# Shaping a nanobody against a Streptomyces DUF732 protein

The surface this nanobody covers is made of two helical stretches and their neighbouring loops, where charged and polar side chains mingle with a few hydrophobic ones. It belongs to a DUF732 domain-containing protein from an unclassified Streptomyces. All structures and binding effects here are computed predictions, and they may be mistaken.

Target sequence: MDKIREAAGLPPSPKPGARADYLAALNAIDVRIIKPNKEDQAVSRGLNQCGSIKRHPDDEAKLAELALDRFTVSTRLPEIATPDTGRRINTAVHEHLCPDF

Starting nanobody: QVQLVESGGGLVQAGGSLRLSCAASGSTDSIDAMGWYRQAPGKERELVAAISSDGGNTYYADSVKGRFTISRDNAKNTVYLQMNSLKPEDTAVYYCAAHDFFYEAEYWGQGTQVTVSS

Predicted complex (target, then binder):
């Protein structure tokens, strides 16, 4: 059992199908959100965002802001760094990586 | 695929401080959590502290809360354990560990000895 991940507040590791669906959902928002050849980084960032979703389930504005920062949208893609983009990232994360959180 | 190298262990008097470092190298993109275990002679290895890969979530065992602080430097892929107010009971080999979500495996360092004399 993955005691260190559980202690850090992370969900179970995603199954391969969930990973592919999650990455497709991020690309549907904007293909630049995932850095070139950094799909695993995008999954790791999503798993960490799951921890934030669990800690702040009712604070959608805060979660959107955290998502824009964690995925470096605020710095790399300022033209799409809007609350709507953050919410869409959170939806992709929650639906595919941590639906039970 | 991932190598973990601990440093910072040593001998210190009770009440003293040490800072442990754990540098990760290799294919680190899929690492989602890191932390520290310790194992005293004749005892089971126990989780001391953990941190999510972006540093946003931390955990501490009750025996070290308020005395130990885990942190990370994402630019260096390095995790730190600041150990203050050390007690003889903290004497152990401290192991850095990292979880890889892609291979569903844990990587371990070789350990660093911490000895707290009374």
């Amino acid at each position: 059992m993955d005691k260190i991940r559980e202690a850090a507040g992370l969900p179970p590791s995603p199954k391969p199908g969930a990973r592919a669906d999650y990455l497709a959902a991020l690309n549907a928002i904007d293909v630049r959100i995932i850095k070139p050849n950094k799909e695993d980084q995008a999954v790791s960032r999503g798993l960490n965002q799951c921890g934030s979703i669990k800690r702040h389930p009712d604070d959608e504005a805060k979660l959107a802001e955290l998502a824009l920062d964690r995925f470096t949208v605020s710095t790399r893609l300022p033209e799409i760094a809007t609350p709507d983009t953050g919410r869409r990232i959170n939806t992709a994360v929650h639906e595919h990586l941590c639906p039970d959180f | 695929q991932v190598q973990l190298v601990e440093s910072g262990g040593g001998l210190v008097q009770a009440g003293g401080s040490l800072r442990l470092s754990c540098a990760a190298s290799g294919s680190t993109d899929s690492i989602d959590a890191m932390g520290w275990y310790r194992q005293a002679p004749g005892k089971e290895r126990e989780l001391v502290a953990a941190i999510s890969s972006d540093g946003g979530n931390t955990y501490y065992a009750d025996s070290v809360k308020g005395r130990f602080t885990i942190s990370r430097d994402n630019a260096k892929n390095t995790v730190y354990l600041q150990m203050n107010s050390l007690k003889p009971e903290d004497t152990a080999v401290y192991y850095c560990a990292a979880h890889d979500f892609f291979y569903e495996a844990e990587y371990w360092g070789q350990g660093t000895q911490v000895t707290v004399s009374s």

Numbering runs sequentially along each chain and follows no antibody scheme. Replaced residues always belong to the binder, and the partners they touch belong to the target. Each mutant is built on, and compared with, the best design so far, called the template.

1. What happens when CDR2 takes A50F and N57D? Ala50 grazes Ile4, Ala7 and Ala8, while Asn57 hydrogen-bonds to Arg55 and the backbone of Ala8. The pair is expected to hurt, and the mutant has no reliable docking position. A phenyl ring may crowd the target's first helix, and aspartate cannot donate a hydrogen bond as asparagine does.

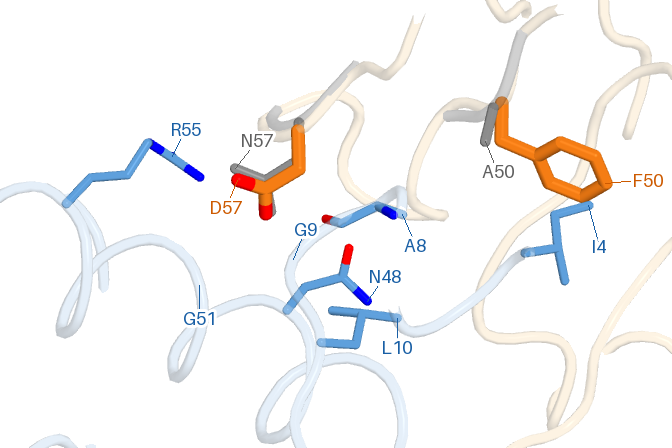
A50F and N57D overlaid on the template's pose near target Ile4, Ala8 and Arg55, with old side chains gray, new ones orange and target residues blue. In every panel, a dashed line is a polar contact in that particular model; the text goes by what most predictions agree on, which may be fewer bonds.

2. How do A50S and D54E fare? Ala50 lightly touches the first helix, and Asp54 contacts Asn48 and forms a salt bridge with Arg70. These replacements are expected to hurt, with no trustworthy complex to inspect. Glutamate keeps the charge, so its longer reach or the new hydroxyl at position 50 may be responsible.

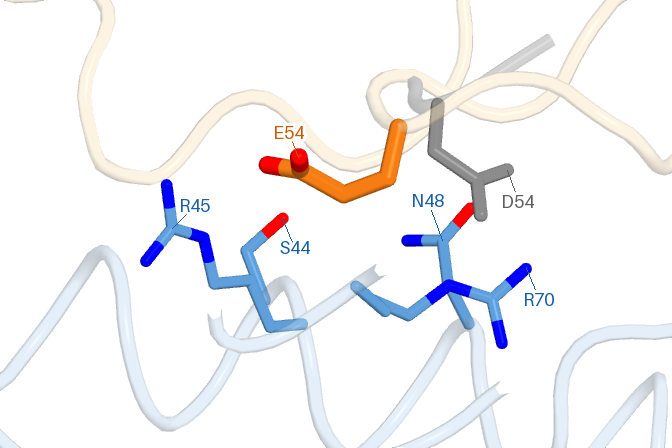
D54E with target Ser44, Arg45, Asn48 and Arg70.

3. What about D32E, I51L and Y59F together? Asp32 in CDR1 pairs with Arg5 and rests against Leu10 and Leu47, Ile51 brushes Ala8, and Tyr59 leans on Ala7. The combination is expected to hurt, leaving the binder's placement uncertain. All three are chemically conservative, and the old contacts do not single out a cause.

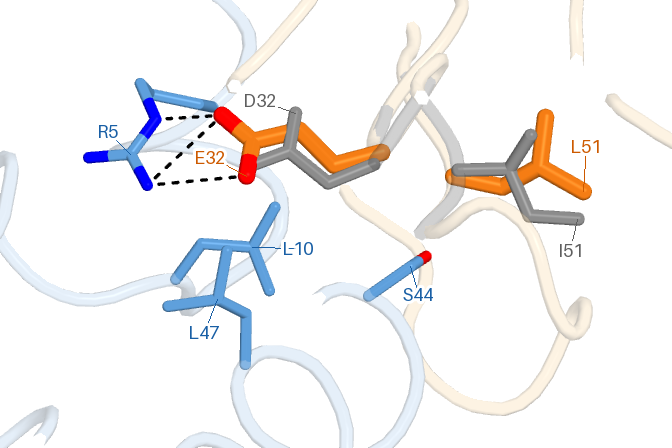
D32E and I51L with target Arg5, Leu10, Ser44 and Leu47.

4. What comes of D54Y and E106Y? Asp54 holds the salt bridge to Arg70, while Glu106 in CDR3 just reaches Asp2, Lys3 and Ile4. The pair is expected to help and becomes the template. Tyr54 spreads over Gln41, Ser44, Arg45, Asn48 and Arg70, with backbone hydrogen bonds to the last two. Tyr106 lies against Met1, Asp2 and Ile4 and hydrogen-bonds to Met1 and Asp2. Elsewhere, the binder's Asp32 gains a backbone bond to Asn48, and its Ser30 leaves Asp40. Broader coverage by the rings probably outweighs the lost salt bridge, though neither can be credited alone.

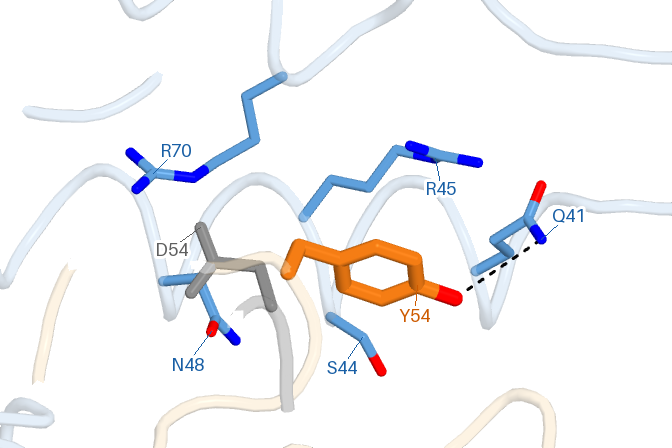
D54Y with target Gln41, Ser44, Arg45, Asn48 and Arg70.

5. Where do M34L, G56E and Y106K take us? Met34 grazes Ile4, Gly56 grazes Arg70, and Tyr106 covers the start of the target chain. Little change in binding is expected, so the template stays. Leu34 remains marginal, Glu56 hydrogen-bonds to the target's Ser52 and His56, and Lys106 forms a salt bridge with Asp2. These polar gains may offset lost contacts between Ile4 and the binder's positions 37, 50 and 106.

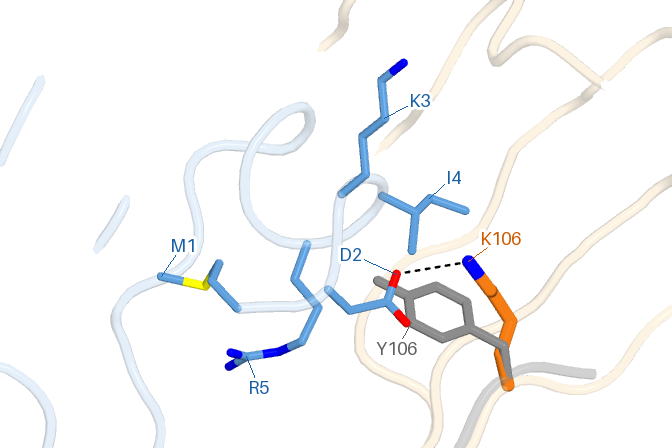
Y106K with target Met1, Asp2, Lys3, Ile4 and Arg5.

6. How does the interface respond to S53Q and N57V? In this template, both Ser53 and Asn57 make hydrogen bonds with Asn48 that involve backbone atoms. The mutant is expected to bind about equally well and is not carried forward. Gln53 only skims Ser44 and Asn48, Val57 settles against Ala8, and the binder's Asp32 loses its bond to Asn48. New hydrophobic contact may compensate for the missing hydrogen bonds.

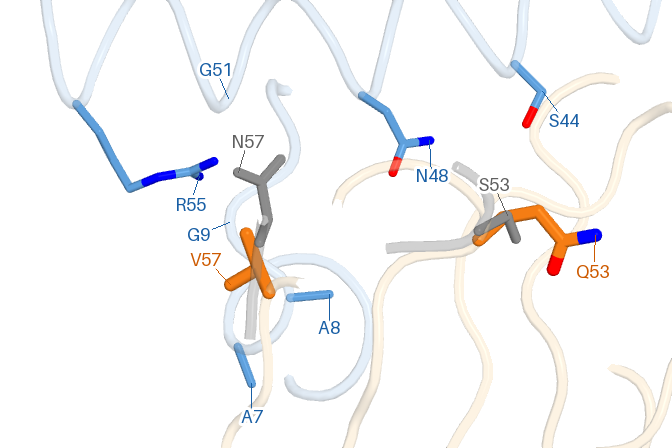
S53Q and N57V with target Ala8, Ser44, Asn48 and Arg55.

7. What follows from D29S, G56I and H99N? Asp29 in CDR1 forms a salt bridge with Lys38, touches Asp40 and Gln41, and makes a backbone bond to Ser44. Gly56 is close to Arg70, and His99 in CDR3 hydrogen-bonds to Arg5. The set is expected to hurt badly, and no dependable pose emerges. Losing the charge opposite Lys38 is a plausible cause, as is stiffening a loop by removing glycine.

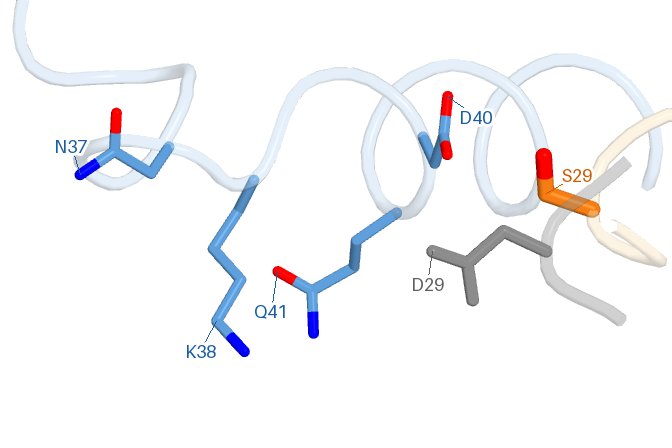
D29S with target Asn37, Lys38, Asp40 and Gln41.

8. What do M34I and F101M do? Met34 has only a glancing contact with Ile4, whereas Phe101 in CDR3 sits against Asp40, Val43, Ser44 and Leu47. They are expected to hurt greatly, with the complex left unresolved. Flexible methionine may fill that patch less well than a flat ring, although M34I could also disturb the nanobody's core.

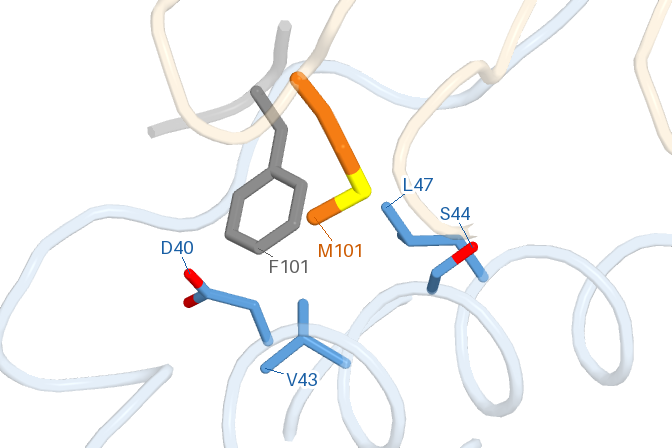
F101M with target Asp40, Val43, Ser44 and Leu47.

9. And if we combine D29Y with A50F? Asp29 pairs with Lys38, and Ala50 now rests directly on Ile4. This is expected to hurt severely, and the binder finds no convincing position. Tyrosine gives up the salt bridge, while phenylalanine may be too large for the space beside Ile4.

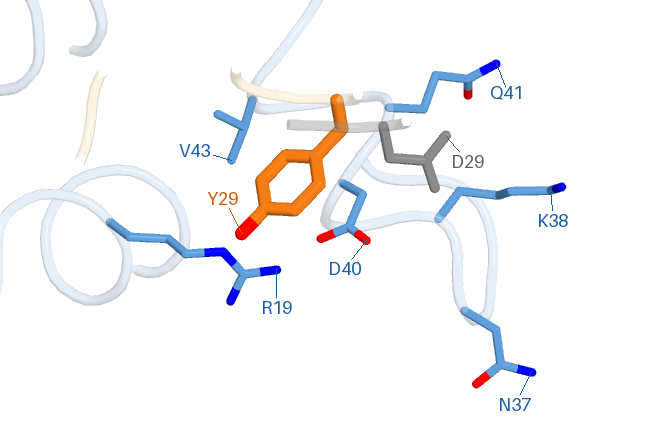
D29Y with target Asn37, Lys38, Asp40 and Gln41.

10. What is the effect of S52T, G55S and N57I in CDR2? The binder's Ser52 and Asn57 hydrogen-bond with Asn48, and Gly55 makes a backbone bond to Arg70. The trio is expected to help greatly, and all three enter the template. Thr52 meets Leu10, Ser55 hydrogen-bonds to Asn48 and touches Arg70, and Ile57 lies against Gly51 and Arg55. The binder's Phe101 gains a backbone bond to Ser13, while its Asp32 loses the salt bridge to Arg5. Ser55 seems to take over the polar work at Asn48 as its neighbours add nonpolar contact, but their separate shares are unknown.

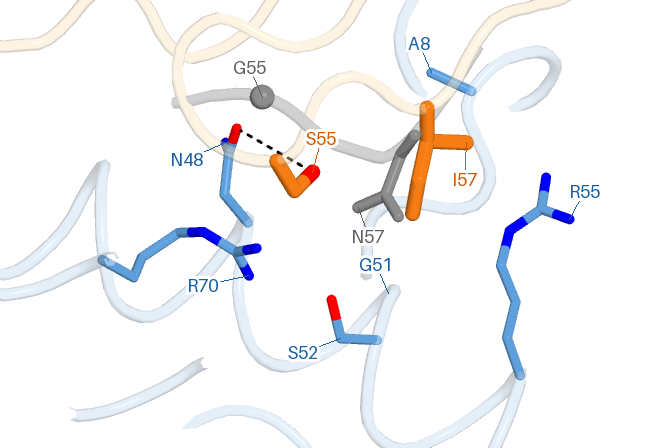
G55S and N57I with target Asn48, Gly51, Arg55 and Arg70.

11. How does CDR1 take D29R and D32N? Asp29 still pairs with Lys38, while Asp32 touches Leu10 and Ser44 and makes a backbone bond to Asn48. The replacements are expected to hurt a great deal, and the docking becomes unreliable. Arginine puts a positive charge opposite Lys38, so repulsion is a reasonable suspect.

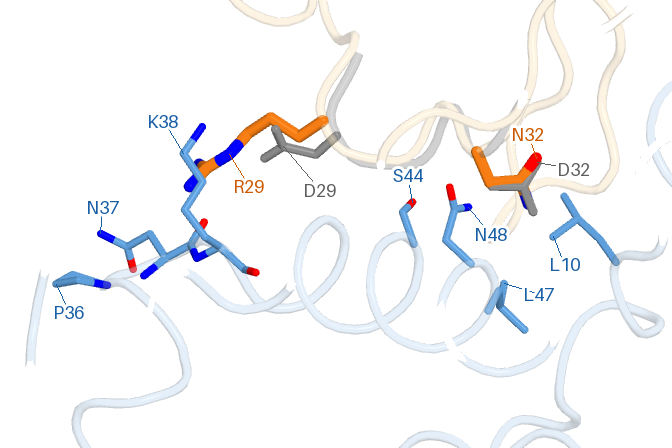
D29R and D32N overlaid on the template's pose near target Leu10, Lys38, Ser44 and Asn48.

12. What results from D29E and Y59F? Asp29 sits among Lys38, Asp40 and Gln41, and Tyr59 rests on Ala7. These too are expected to hurt badly, with no credible arrangement of the chains. Since glutamate keeps the charge, aspartate's short length may matter as well. However, Y59F also appears in mutant 3, so the missing hydroxyl could be to blame.

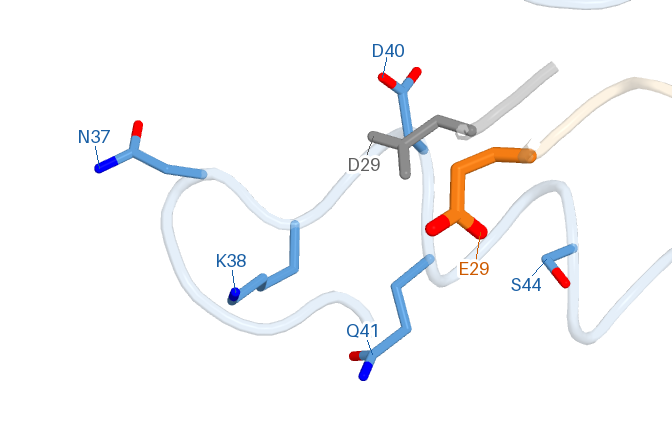
D29E with target Lys38, Asp40, Gln41 and Ser44.

13. What happens with E104K and Y106F in CDR3? Glu104 touches Ser13, while Tyr106 contacts Ile4 and hydrogen-bonds to the backbone of Ile4 and Arg5. The mutant is expected to hurt binding severely and cannot be placed with confidence. Phenylalanine lacks tyrosine's hydroxyl, yet lysine at 106 is tolerated in mutant 5, on an earlier template. The charge reversal at 104 may therefore matter as much.

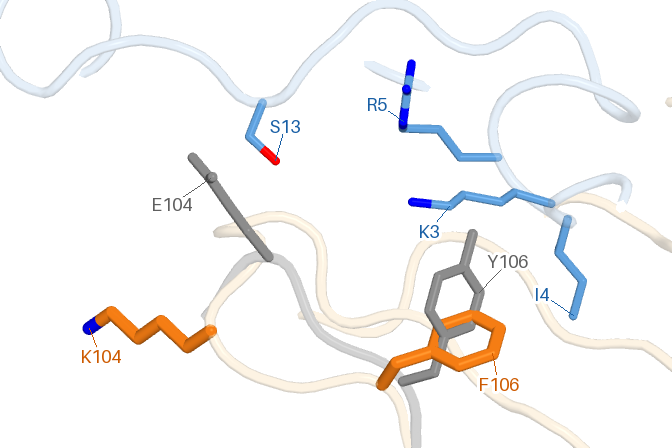
E104K and Y106F overlaid on the template's pose near target Ile4, Arg5 and Ser13.

14. How about M34K, S55H and F101M? Met34 brushes Ile4, Ser55 bonds to Asn48, and Phe101 covers the patch around Val43 and Leu47. Together they are expected to hurt greatly, and no secure pose is found. Lysine may bury a charge, histidine may crowd Asn48, and methionine again removes the ring.

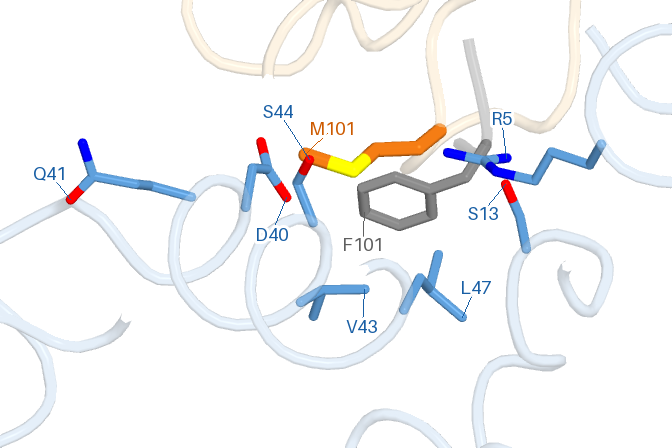
F101M with target Asp40, Val43, Ser44 and Leu47.

15. What do D32N and A33F bring? Asp32 lies by Leu10, Ser44 and Asn48, and Ala33 just meets Ile4 and Leu10. The pair is expected to hurt heavily, with the binding geometry left in doubt. There may be no room for a ring at 33, though D32N, shared with mutant 11, is also suspect.

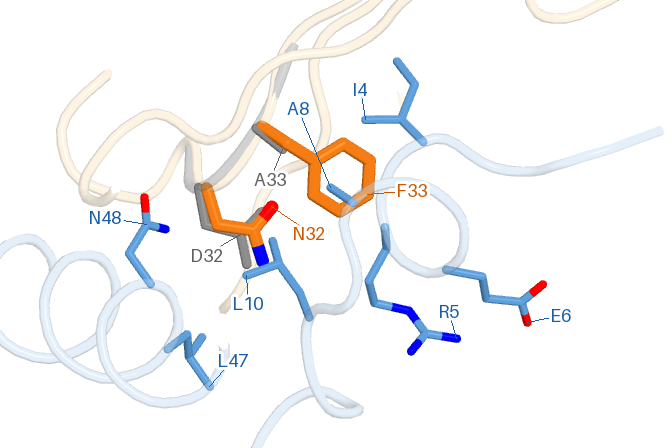
D32N and A33F overlaid on the template's pose near target Ile4, Arg5, Leu10 and Asn48.

16. Where do Y54K, Y59W and F102L lead? Tyr54 covers Ser44, Arg45, Asn48 and Arg70, Tyr59 contacts Ala7, and Phe102 grazes Asp40. This set is expected to hurt badly and gives no believable complex. Lysine probably suits the neighbouring arginines poorly, and tryptophan may be too bulky beside Ala7.

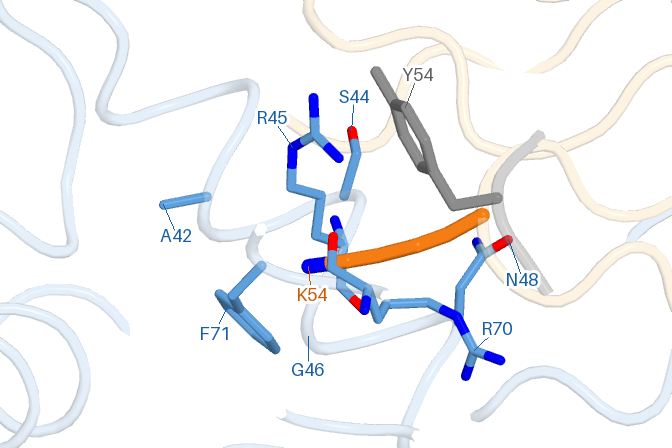
Y54K with target Ser44, Arg45, Asn48 and Arg70.

The best design overall is mutant 10, which carries S52T, D54Y, G55S, N57I and E106Y. Its modelled interface is confident, and it is predicted to bind far better than the starting nanobody.

Final nanobody: QVQLVESGGGLVQAGGSLRLSCAASGSTDSIDAMGWYRQAPGKERELVAAITSYSGITYYADSVKGRFTISRDNAKNTVYLQMNSLKPEDTAVYYCAAHDFFYEAYYWGQGTQVTVSS

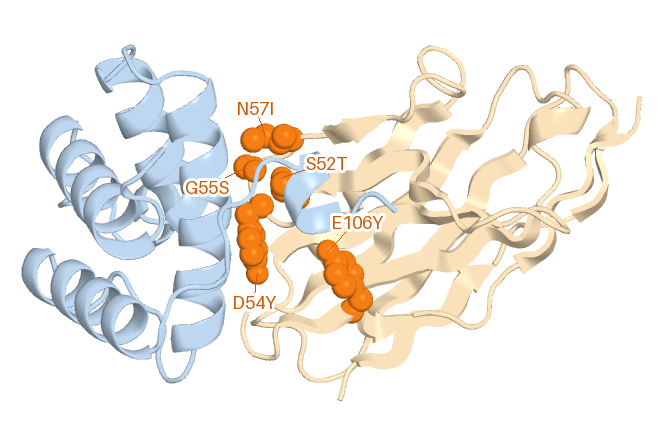
The final complex, with the target pale blue, the binder pale orange and side chains that differ from the start as orange spheres.

So what does this target want? The predictions favor a CDR2 fitted around the target's Asn48: tyrosine at 54 across Arg45 and Arg70, a small hydrogen-bonding serine at 55, and branched threonine and isoleucine at 52 and 57 against Leu10 and Arg55 respectively. They also favor keeping the binder's Asp29 opposite Lys38, Asp32 beside Ser44, Phe101 on Val43 and Leu47, and Tyr59 on Ala7. Around the target's Ile4, the preferred arrangement is a small Ala50 with tyrosines at 37 and 106, whose hydroxyls can reach exposed backbone.

The predictions discourage bulky rings at binder positions 33 and 50, positive charge at 29, 54 and 104, and even conservative replacements at 29, 32, 59 and 101. Because every mutant changes several residues at once, each of these preferences is an inference from combinations.